# A nanobody against a bacterial ABM domain-containing protein

The nanobody covers a mostly helical surface of a bacterial ABM domain-containing protein: two helical stretches and the short loop that follows the first. All structures and binding effects described here are computed, and none is measured.

Target sequence: MFARVRITSGVPEKIDDGIRHFRENVVASYKDVAGFKGAYLLVNRKNGKVVGITLWDAEDNMRATEKASEQLRAAGSQVVSGTTPPPEEYEVVVQP

Starting nanobody: QVQLQESGGGLVQAGGSLRLSCAASRSDFKIFTMNWYRQPPGMQRELVATIIGITSTNYADSVKGRFTISRDRARNTVYLQMNSLKPEDTGVYYCNALALGTTRAGVYDYWGQGTQVTVSS

Predicted complex (target, then binder):
Amino acid sequence: MFARVRITSGVPEKIDDGIRHFRENVVASYKDVAGFKGAYLLVNRKNGKVVGITLWDAEDNMRATEKASEQLRAAGSQVVSGTTPPPEEYEVVVQP
Amino acid sequence: QVQLQESGGGLVQAGGSLRLSCAASRSDFKIFTMNWYRQPPGMQRELVATIIGITSTNYADSVKGRFTISRDRARNTVYLQMNSLKPEDTGVYYCNALALGTTRAGVYDYWGQGTQVTVSS
Repeated sequence: MFARVRITSGVPEKIDDGIRHFRENVVASYKDVAGFKGAYLLVNRKNGKVVGITLWDAEDNMRATEKASEQLRAAGSQVVSGTTPPPEEYEVVVQP
Repeated sequence: QVQLQESGGGLVQAGGSLRLSCAASRSDFKIFTMNWYRQPPGMQRELVATIIGITSTNYADSVKGRFTISRDRARNTVYLQMNSLKPEDTGVYYCNALALGTTRAGVYDYWGQGTQVTVSS
């Protein structure tokens, strides 16, 4: 299993807008997509950092969504008035 | 494959309104972005409006405050409400969709055939 991880530095006051964007635009866009296995959105309400995680059954399926991921990231960064560095990609080696 | 069909174009006087629609013919893809482009006479195609998901919208400066893009995910349809039309809005308007495969992985790019909008002075 593979993960794409994006960390966005936004403003704390806009976190709820970012959560709504992730639910309505990101998760809804990935539901039933080939190889999609789930997602997490982690938030730190003190500093406005948001960690988006999408999970994929194979590396090739994850990489096939890169263009969509970039557009969804750009929209999300705008919503939270934030910046998002390039994503990091990981293999999931432990999952309970 | 997704087939896109635009409708709602026509001839309108300056200051008038039109509503363009673009319907997608299949649902075995997950459309994540819908765009409207236009091609003015003798000019290159230009992006007019974008909707990512259902709530994230962006507009070209030339149409901000006059045009509104919206999407009905259940009907696989995107709309462009065009108000306060000007002669410079004249052109062929194209619907564009970016979609993710539900069976075969990938990002797929689909275009409609275009609909003519003519704004007379």

Numbering is sequential along each chain and follows no antibody scheme. Target residues are labelled as such, and all others belong to the nanobody. Each candidate is built on the best design so far and compared with it.

## The three CDRs across the site

The first candidate is Lys30Tyr + Phe32Leu + Ile52Met. Lys30 hydrogen-bonds to the backbone of target Ala28 and touches target Val33, Phe32 rests on target Ala68 and Gln71, and Ile52 covers target Gln71, Leu72 and Ala75. Predicted affinity decreases. All three replacements find contacts, but Thr55 and framework Arg73 lose their hydrogen bonds to target Asn25 and Glu24, respectively, which may explain the decline.

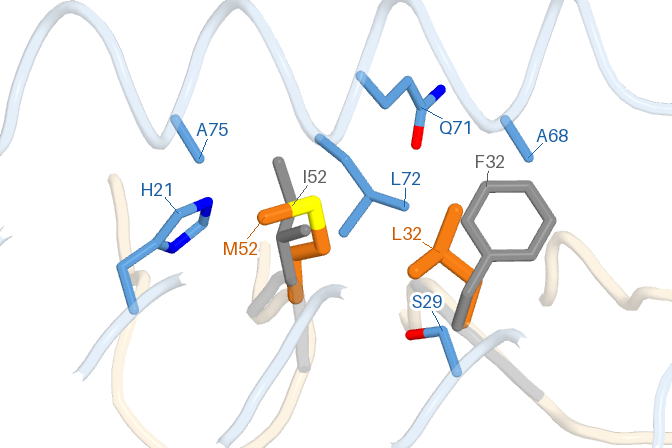
Ile52Met and Phe32Leu near target Ala68, Gln71, Leu72 and Ala75, with old side chains gray, new ones orange and target residues blue. In every panel, a dashed line is a polar contact in that particular model; some don't hold up in repeat predictions, and the text doesn't count them.

Leu100Phe + Ala105Arg + Gly106Arg alters CDR3. Leu100 nestles among target Tyr30, Val33, Thr65 and Ala68, Ala105 meets target Asn61, and Gly106 grazes target Ala64. The candidate comes out far behind in the prediction. Both arginines form hydrogen bonds, but the nanobody shifts and Phe100 reaches only target Asp32 and Val33, suggesting that the new bonds cannot replace leucine's fit.

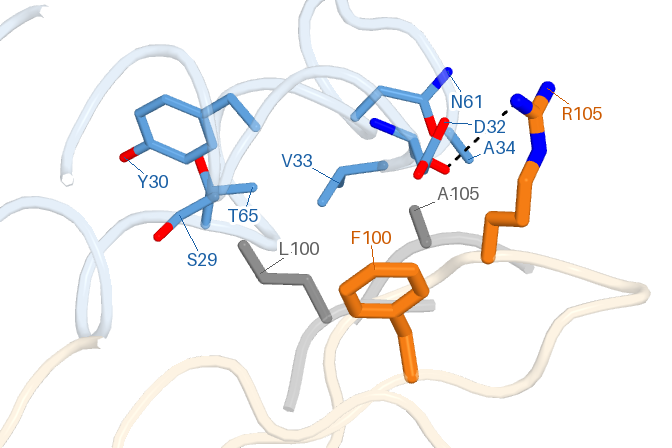
Leu100Phe and Ala105Arg near target Tyr30, Asp32, Val33 and Asn61.

Lys30Val + Thr33Ala + Ser56Ala replaces the hydrogen-bond partners of target Ala28 and Gln71, plus a serine that skims target Asn25 and Ala75. Predicted affinity increases, and all three mutations carry forward. Val30 lies against target Ser29 and Val33, while the alanines make little contact. Compact nonpolar packing may outweigh the lost bonds.

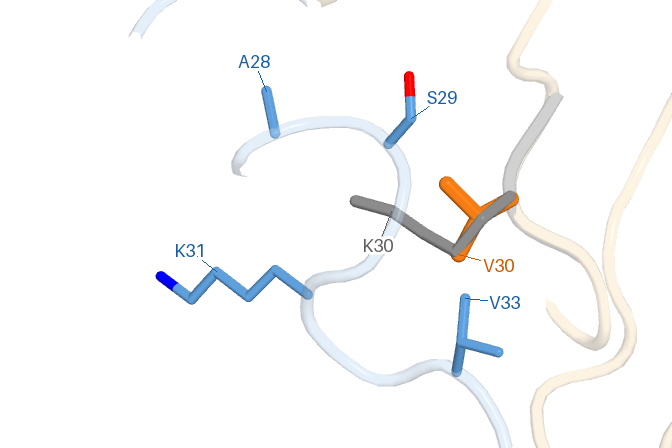
Lys30Val beside target Ala28, Ser29 and Val33.

Ile54Val + Thr55Gln changes two CDR2 residues that hydrogen-bond to target Asn25, with Ile54 also touching target Glu24. The pair is computed to be unfavorable. Gln55 bonds to target Arg20 and Glu24 instead, apparently a poor trade for threonine's two bonds to target Asn25.

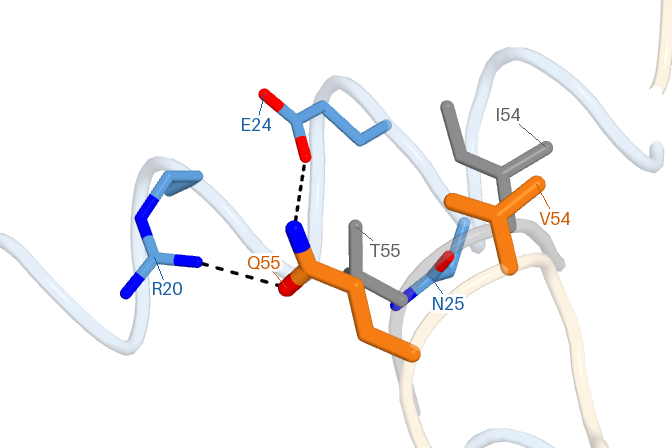
Thr55Gln and Ile54Val near target Arg20, Glu24 and Asn25.

## The target loop and its neighboring helices

In Leu98Arg + Gly101Lys + Thr102Asn, the original leucine brushes target Gln71, the glycine shares a backbone hydrogen bond with target Ala34, and the threonine leans on target Asp32. Predicted affinity decreases sharply. Arg98 and Asn102 find packing partners, but Lys101 loses the backbone bond, a plausible cost.

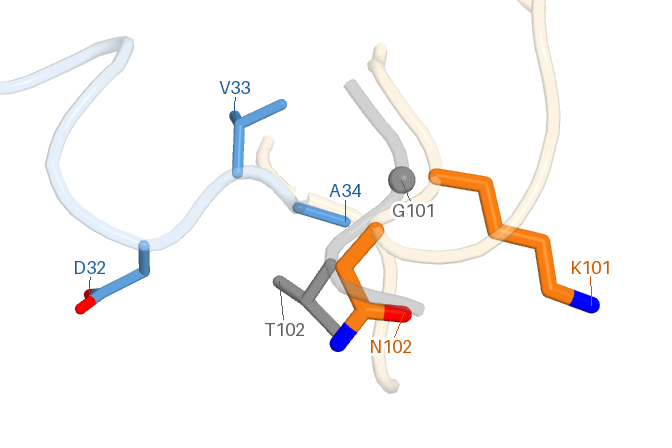
Thr102Asn and Gly101Lys along target Asp32, Val33 and Ala34.

Phe32Leu + Gly53His + Ala105Asp replaces the ring on target Ala68 and Gln71, a glycine grazing target Asn25 and Ser29, and the contact with target Asn61. It falls far behind in the prediction. No reliable binding arrangement emerges, so contacts cannot supply a reason.

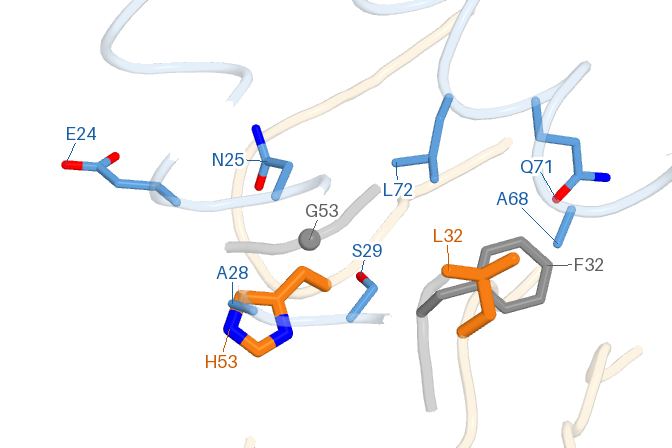
Phe32Leu and Gly53His near target Asn25, Ser29, Ala68 and Gln71.

Thr102Pro + Gly106Ser changes the packing against target Asp32 and a faint contact with target Ala64. It is computed to be strongly unfavorable. Pro102 hardly reaches the target loop and Leu100 loses target Thr65, perhaps because CDR3 changes shape.

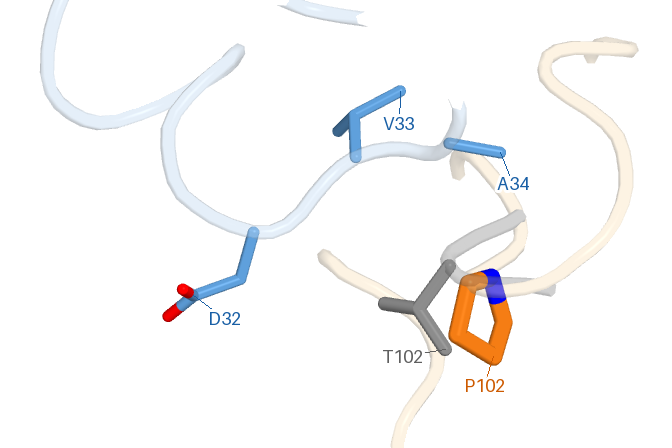
Thr102Pro beside target Asp32, Val33 and Ala34.

## CDR2 and the surrounding contacts

Val30Glu + Ile52Trp + Gly106Leu affects the valine on target Ser29 and Val33, the isoleucine on target Gln71, Leu72 and Ala75, and the glycine near target Ala64. Predicted affinity decreases greatly, and the nanobody's placement becomes uncertain. Added bulk or charge could be responsible.

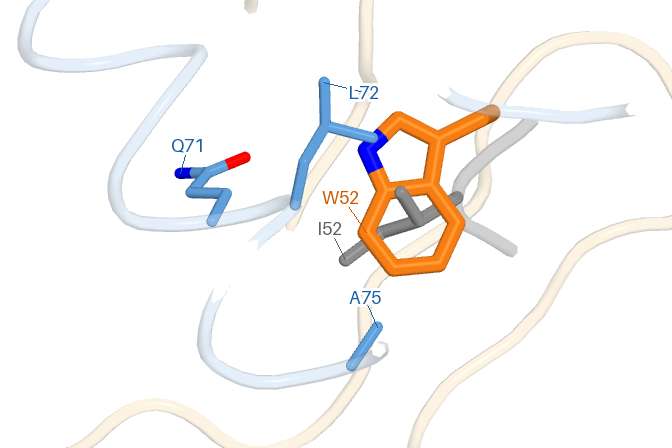
Ile52Trp beside target Gln71, Leu72 and Ala75.

Ile52Thr + Ile54Asn replaces that same isoleucine and the one resting on target Glu24. The candidate comes out ahead in the prediction and becomes the best design so far. Thr52 keeps the packing and adds a hydrogen bond to target Gln71. Asn54 bonds to the backbone of target Glu24, and Thr55 gains a bond to that residue too. Small polar side chains seem to suit these polar partners.

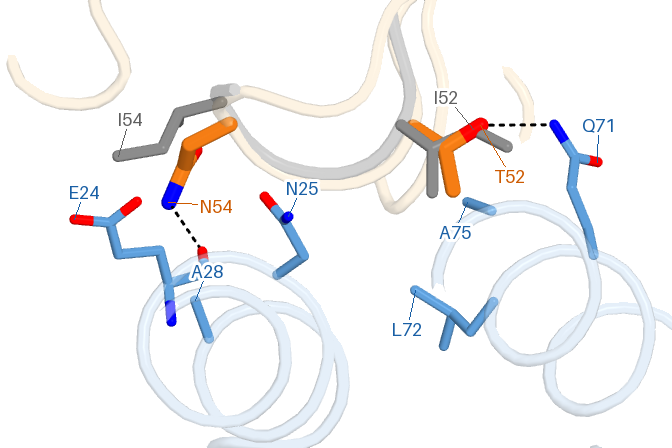
Ile52Thr and Ile54Asn near target Glu24, Asn25 and Gln71.

Next is Gly53Ala + Thr102Ser + Arg104His. Gly53 skims target Asn25 and Ser29, Thr102 contacts target Asp32, and Arg104 brushes target Ala34. The combination is computed to be highly unfavorable, with no dependable geometry to inspect. Position 53 may need glycine's small size or backbone freedom.

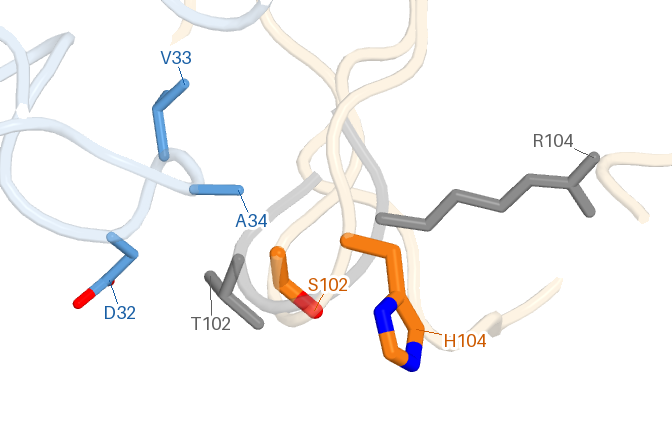
Thr102Ser and Arg104His near target Asp32, Val33 and Ala34.

## CDR3, CDR1 and their neighbors

Leu100Tyr + Arg104Ser + Val107Thr changes the leucine bridging the target's loop and helices, the arginine near target Ala34, and the valine against target Lys67. Predicted affinity decreases steeply. Tyr100 and Thr107 bond to the target backbone but give up packing with target Tyr30 and Lys67, respectively. Phe32 and Thr52 also stop packing against target Gln71, so the bonds probably cost too much close contact.

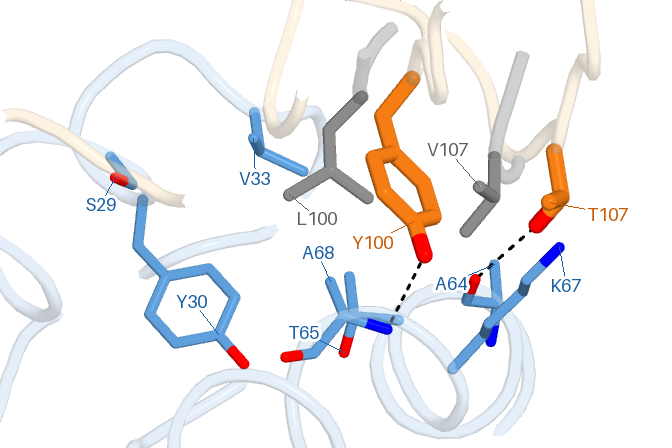
Leu100Tyr and Val107Thr near target Tyr30, Ala64, Lys67 and Ala68.

Gly53Tyr + Gly101Ser + Gly106Asn adds side chains to glycines that respectively graze target Asn25 and Ser29, bond to target Ala34 and skim target Ala64. It comes out far behind in the prediction, without a trustworthy placement. Crowding or backbone strain is a possible cause.

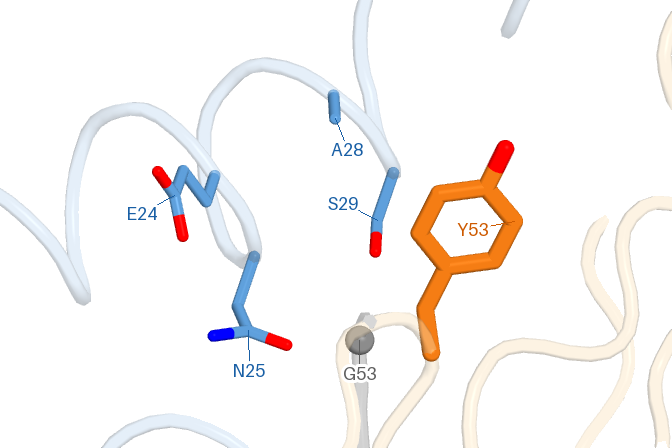
Gly53Tyr near target Glu24, Asn25, Ala28 and Ser29.

Phe32Tyr + Thr50Ile + Val107Arg alters the ring on target Ala68 and Gln71, a marginal contact with target Gln71, and the packing against target Lys67. Predicted affinity is essentially unchanged, and the mutations are not kept. The contacts persist, although Arg107 brings its positive charge close to the target lysine.

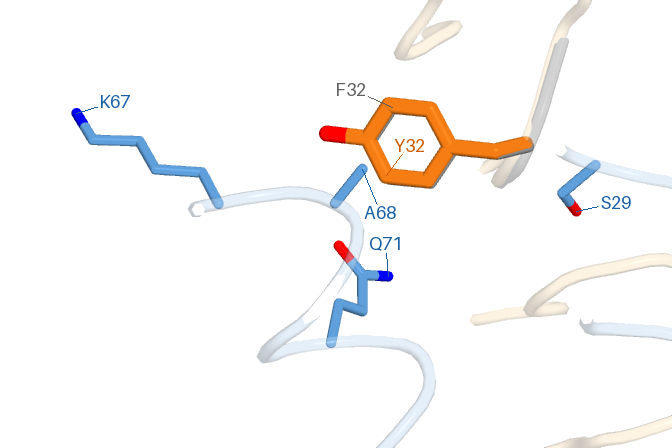
Phe32Tyr beside target Lys67, Ala68 and Gln71.

Phe32Tyr + Met34Phe + Thr102Ile combines the same ring change with mutations of Met34, which has no stable target contact, and Thr102, which lies on target Asp32. This candidate is computed to be favorable, and all three mutations are kept. Tyr32 preserves the ring's contacts, Phe34 stays off the interface, and Ile102 adds a backbone hydrogen bond with target Ala34. That bond may help, though no mutation is tested alone.

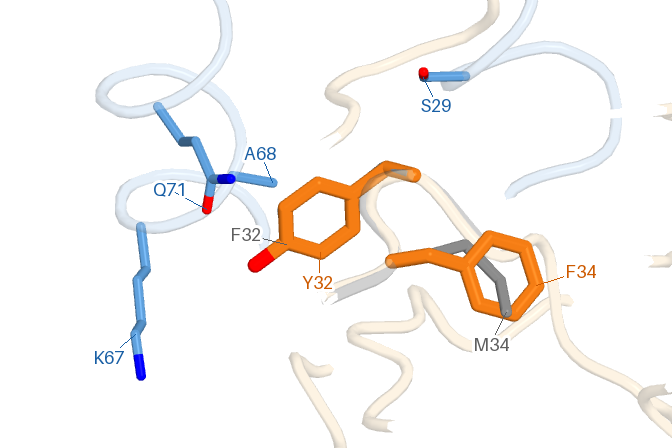
Phe32Tyr and Met34Phe, shown with target Ser29, Ala68 and Gln71.

## Around target Gln71 and Val33

Thr52Trp + Leu100Val + Gly106Val replaces the threonine bonded to target Gln71, the bridging leucine and the glycine near target Ala64. Predicted affinity decreases markedly. Tyr32 gains a bond to target Gln71, but Trp52 makes none, and Val100 retains only target Val33. Valine is probably too short to span the site.

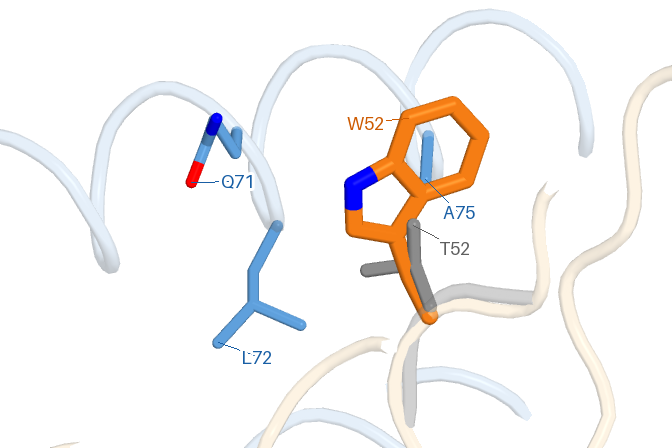
Thr52Trp beside target Gln71, Leu72 and Ala75.

Val30Ser + Thr52Ile + Arg104Pro changes the packing on target Ser29 and Val33, the bond to target Gln71 and a light touch on target Ala34. The prediction puts it far behind. Ser30 and Tyr32 gain hydrogen bonds, but position 52 loses its own, and both backbone bonds to target Ala34 disappear. Proline may distort CDR3.

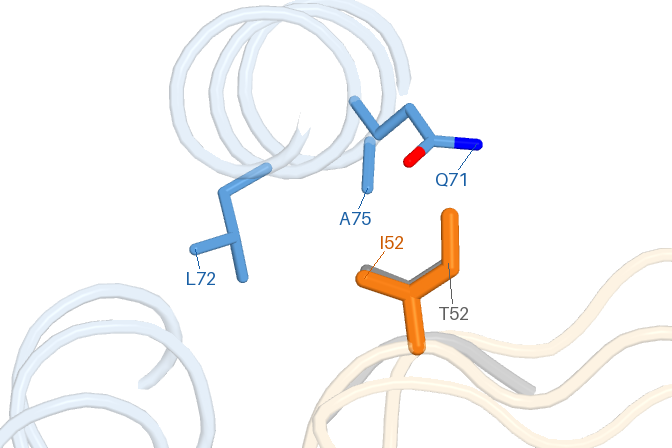
Thr52Ile beside target Gln71, Leu72 and Ala75.

Asn54Ser + Thr55Val + Leu100Val mutates both partners of target Glu24 and Asn25, along with the bridging leucine. It is computed to be very unfavorable, and the binding geometry is unresolved. Losing threonine's hydroxyl and leucine's reach could both contribute.

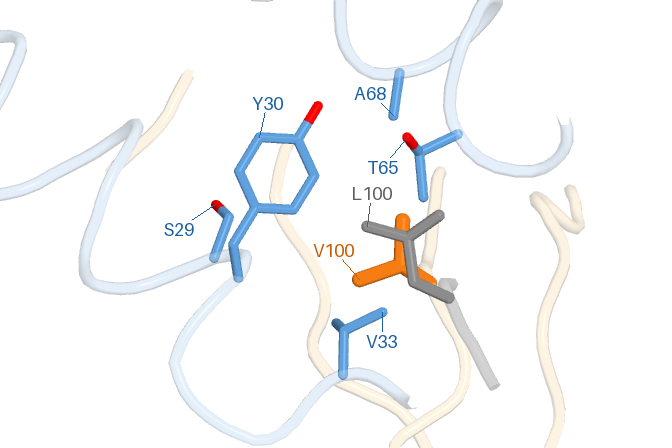
Leu100Val near target Tyr30, Val33, Thr65 and Ala68.

Ala33Asn + Leu100Ile + Gly101Leu changes an alanine grazing target Gln71, the same leucine and the glycine bonded to target Ala34. Predicted affinity decreases by a wide margin. Ile100 misses target Thr65, Leu101 lacks the backbone bond, and Thr52 releases target Gln71, losses that likely add up.

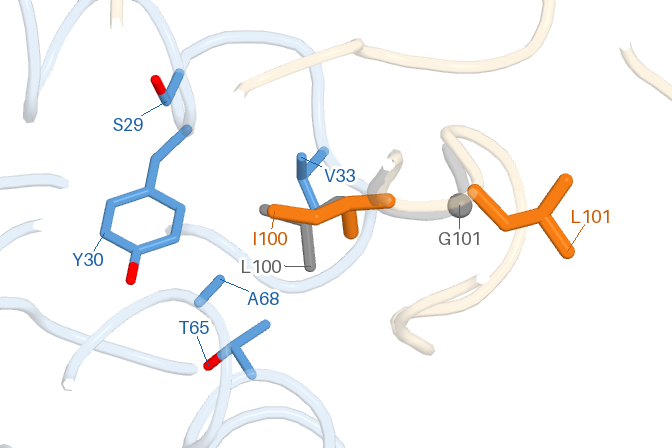
Leu100Ile and Gly101Leu near target Tyr30, Val33, Thr65 and Ala68.

## The whole interface

The best design overall carries Lys30Val + Phe32Tyr + Thr33Ala + Met34Phe + Ile52Thr + Ile54Asn + Ser56Ala + Thr102Ile. It comes out far ahead of the start in the prediction, with a confidently modelled interface.

Final nanobody: QVQLQESGGGLVQAGGSLRLSCAASRSDFVIYAFNWYRQPPGMQRELVATITGNTATNYADSVKGRFTISRDRARNTVYLQMNSLKPEDTGVYYCNALALGITRAGVYDYWGQGTQVTVSS

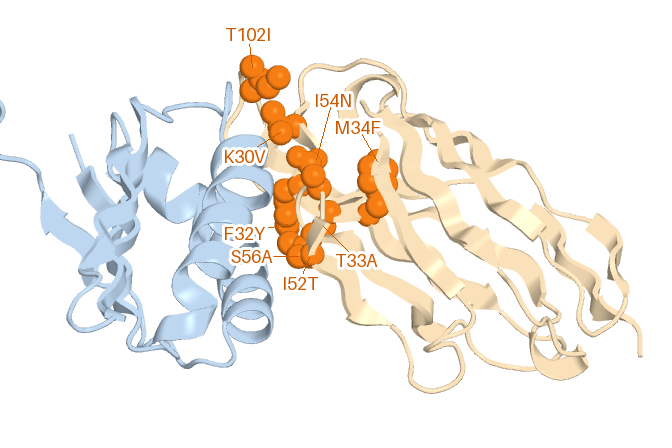
The final complex, with the target pale blue, the nanobody pale orange and side chains that differ from the start as orange spheres.

The predictions favor a nonpolar center, with Leu100 between target Tyr30, Val33, Thr65 and Ala68. Around it sit a compact Val30 on target Ser29 and Val33, an aromatic ring at position 32 on target Ala68 and Gln71, and Val107 against target Lys67. In CDR2 they favor small polar side chains: Thr52 for target Gln71, and Asn54 and Thr55 for target Glu24 and Asn25. At the target loop, Gly101 and Ile102 pair backbone to backbone with target Ala34.

They argue against replacing Leu100, even with isoleucine, and against tryptophan at position 52, proline at 102 or 104, or side chains on Gly53, Gly101 and Gly106. Every candidate combines mutations, so these preferences are inferences. Overall, the predictions favor new hydrogen bonds that leave the central packing and the backbone pairing intact.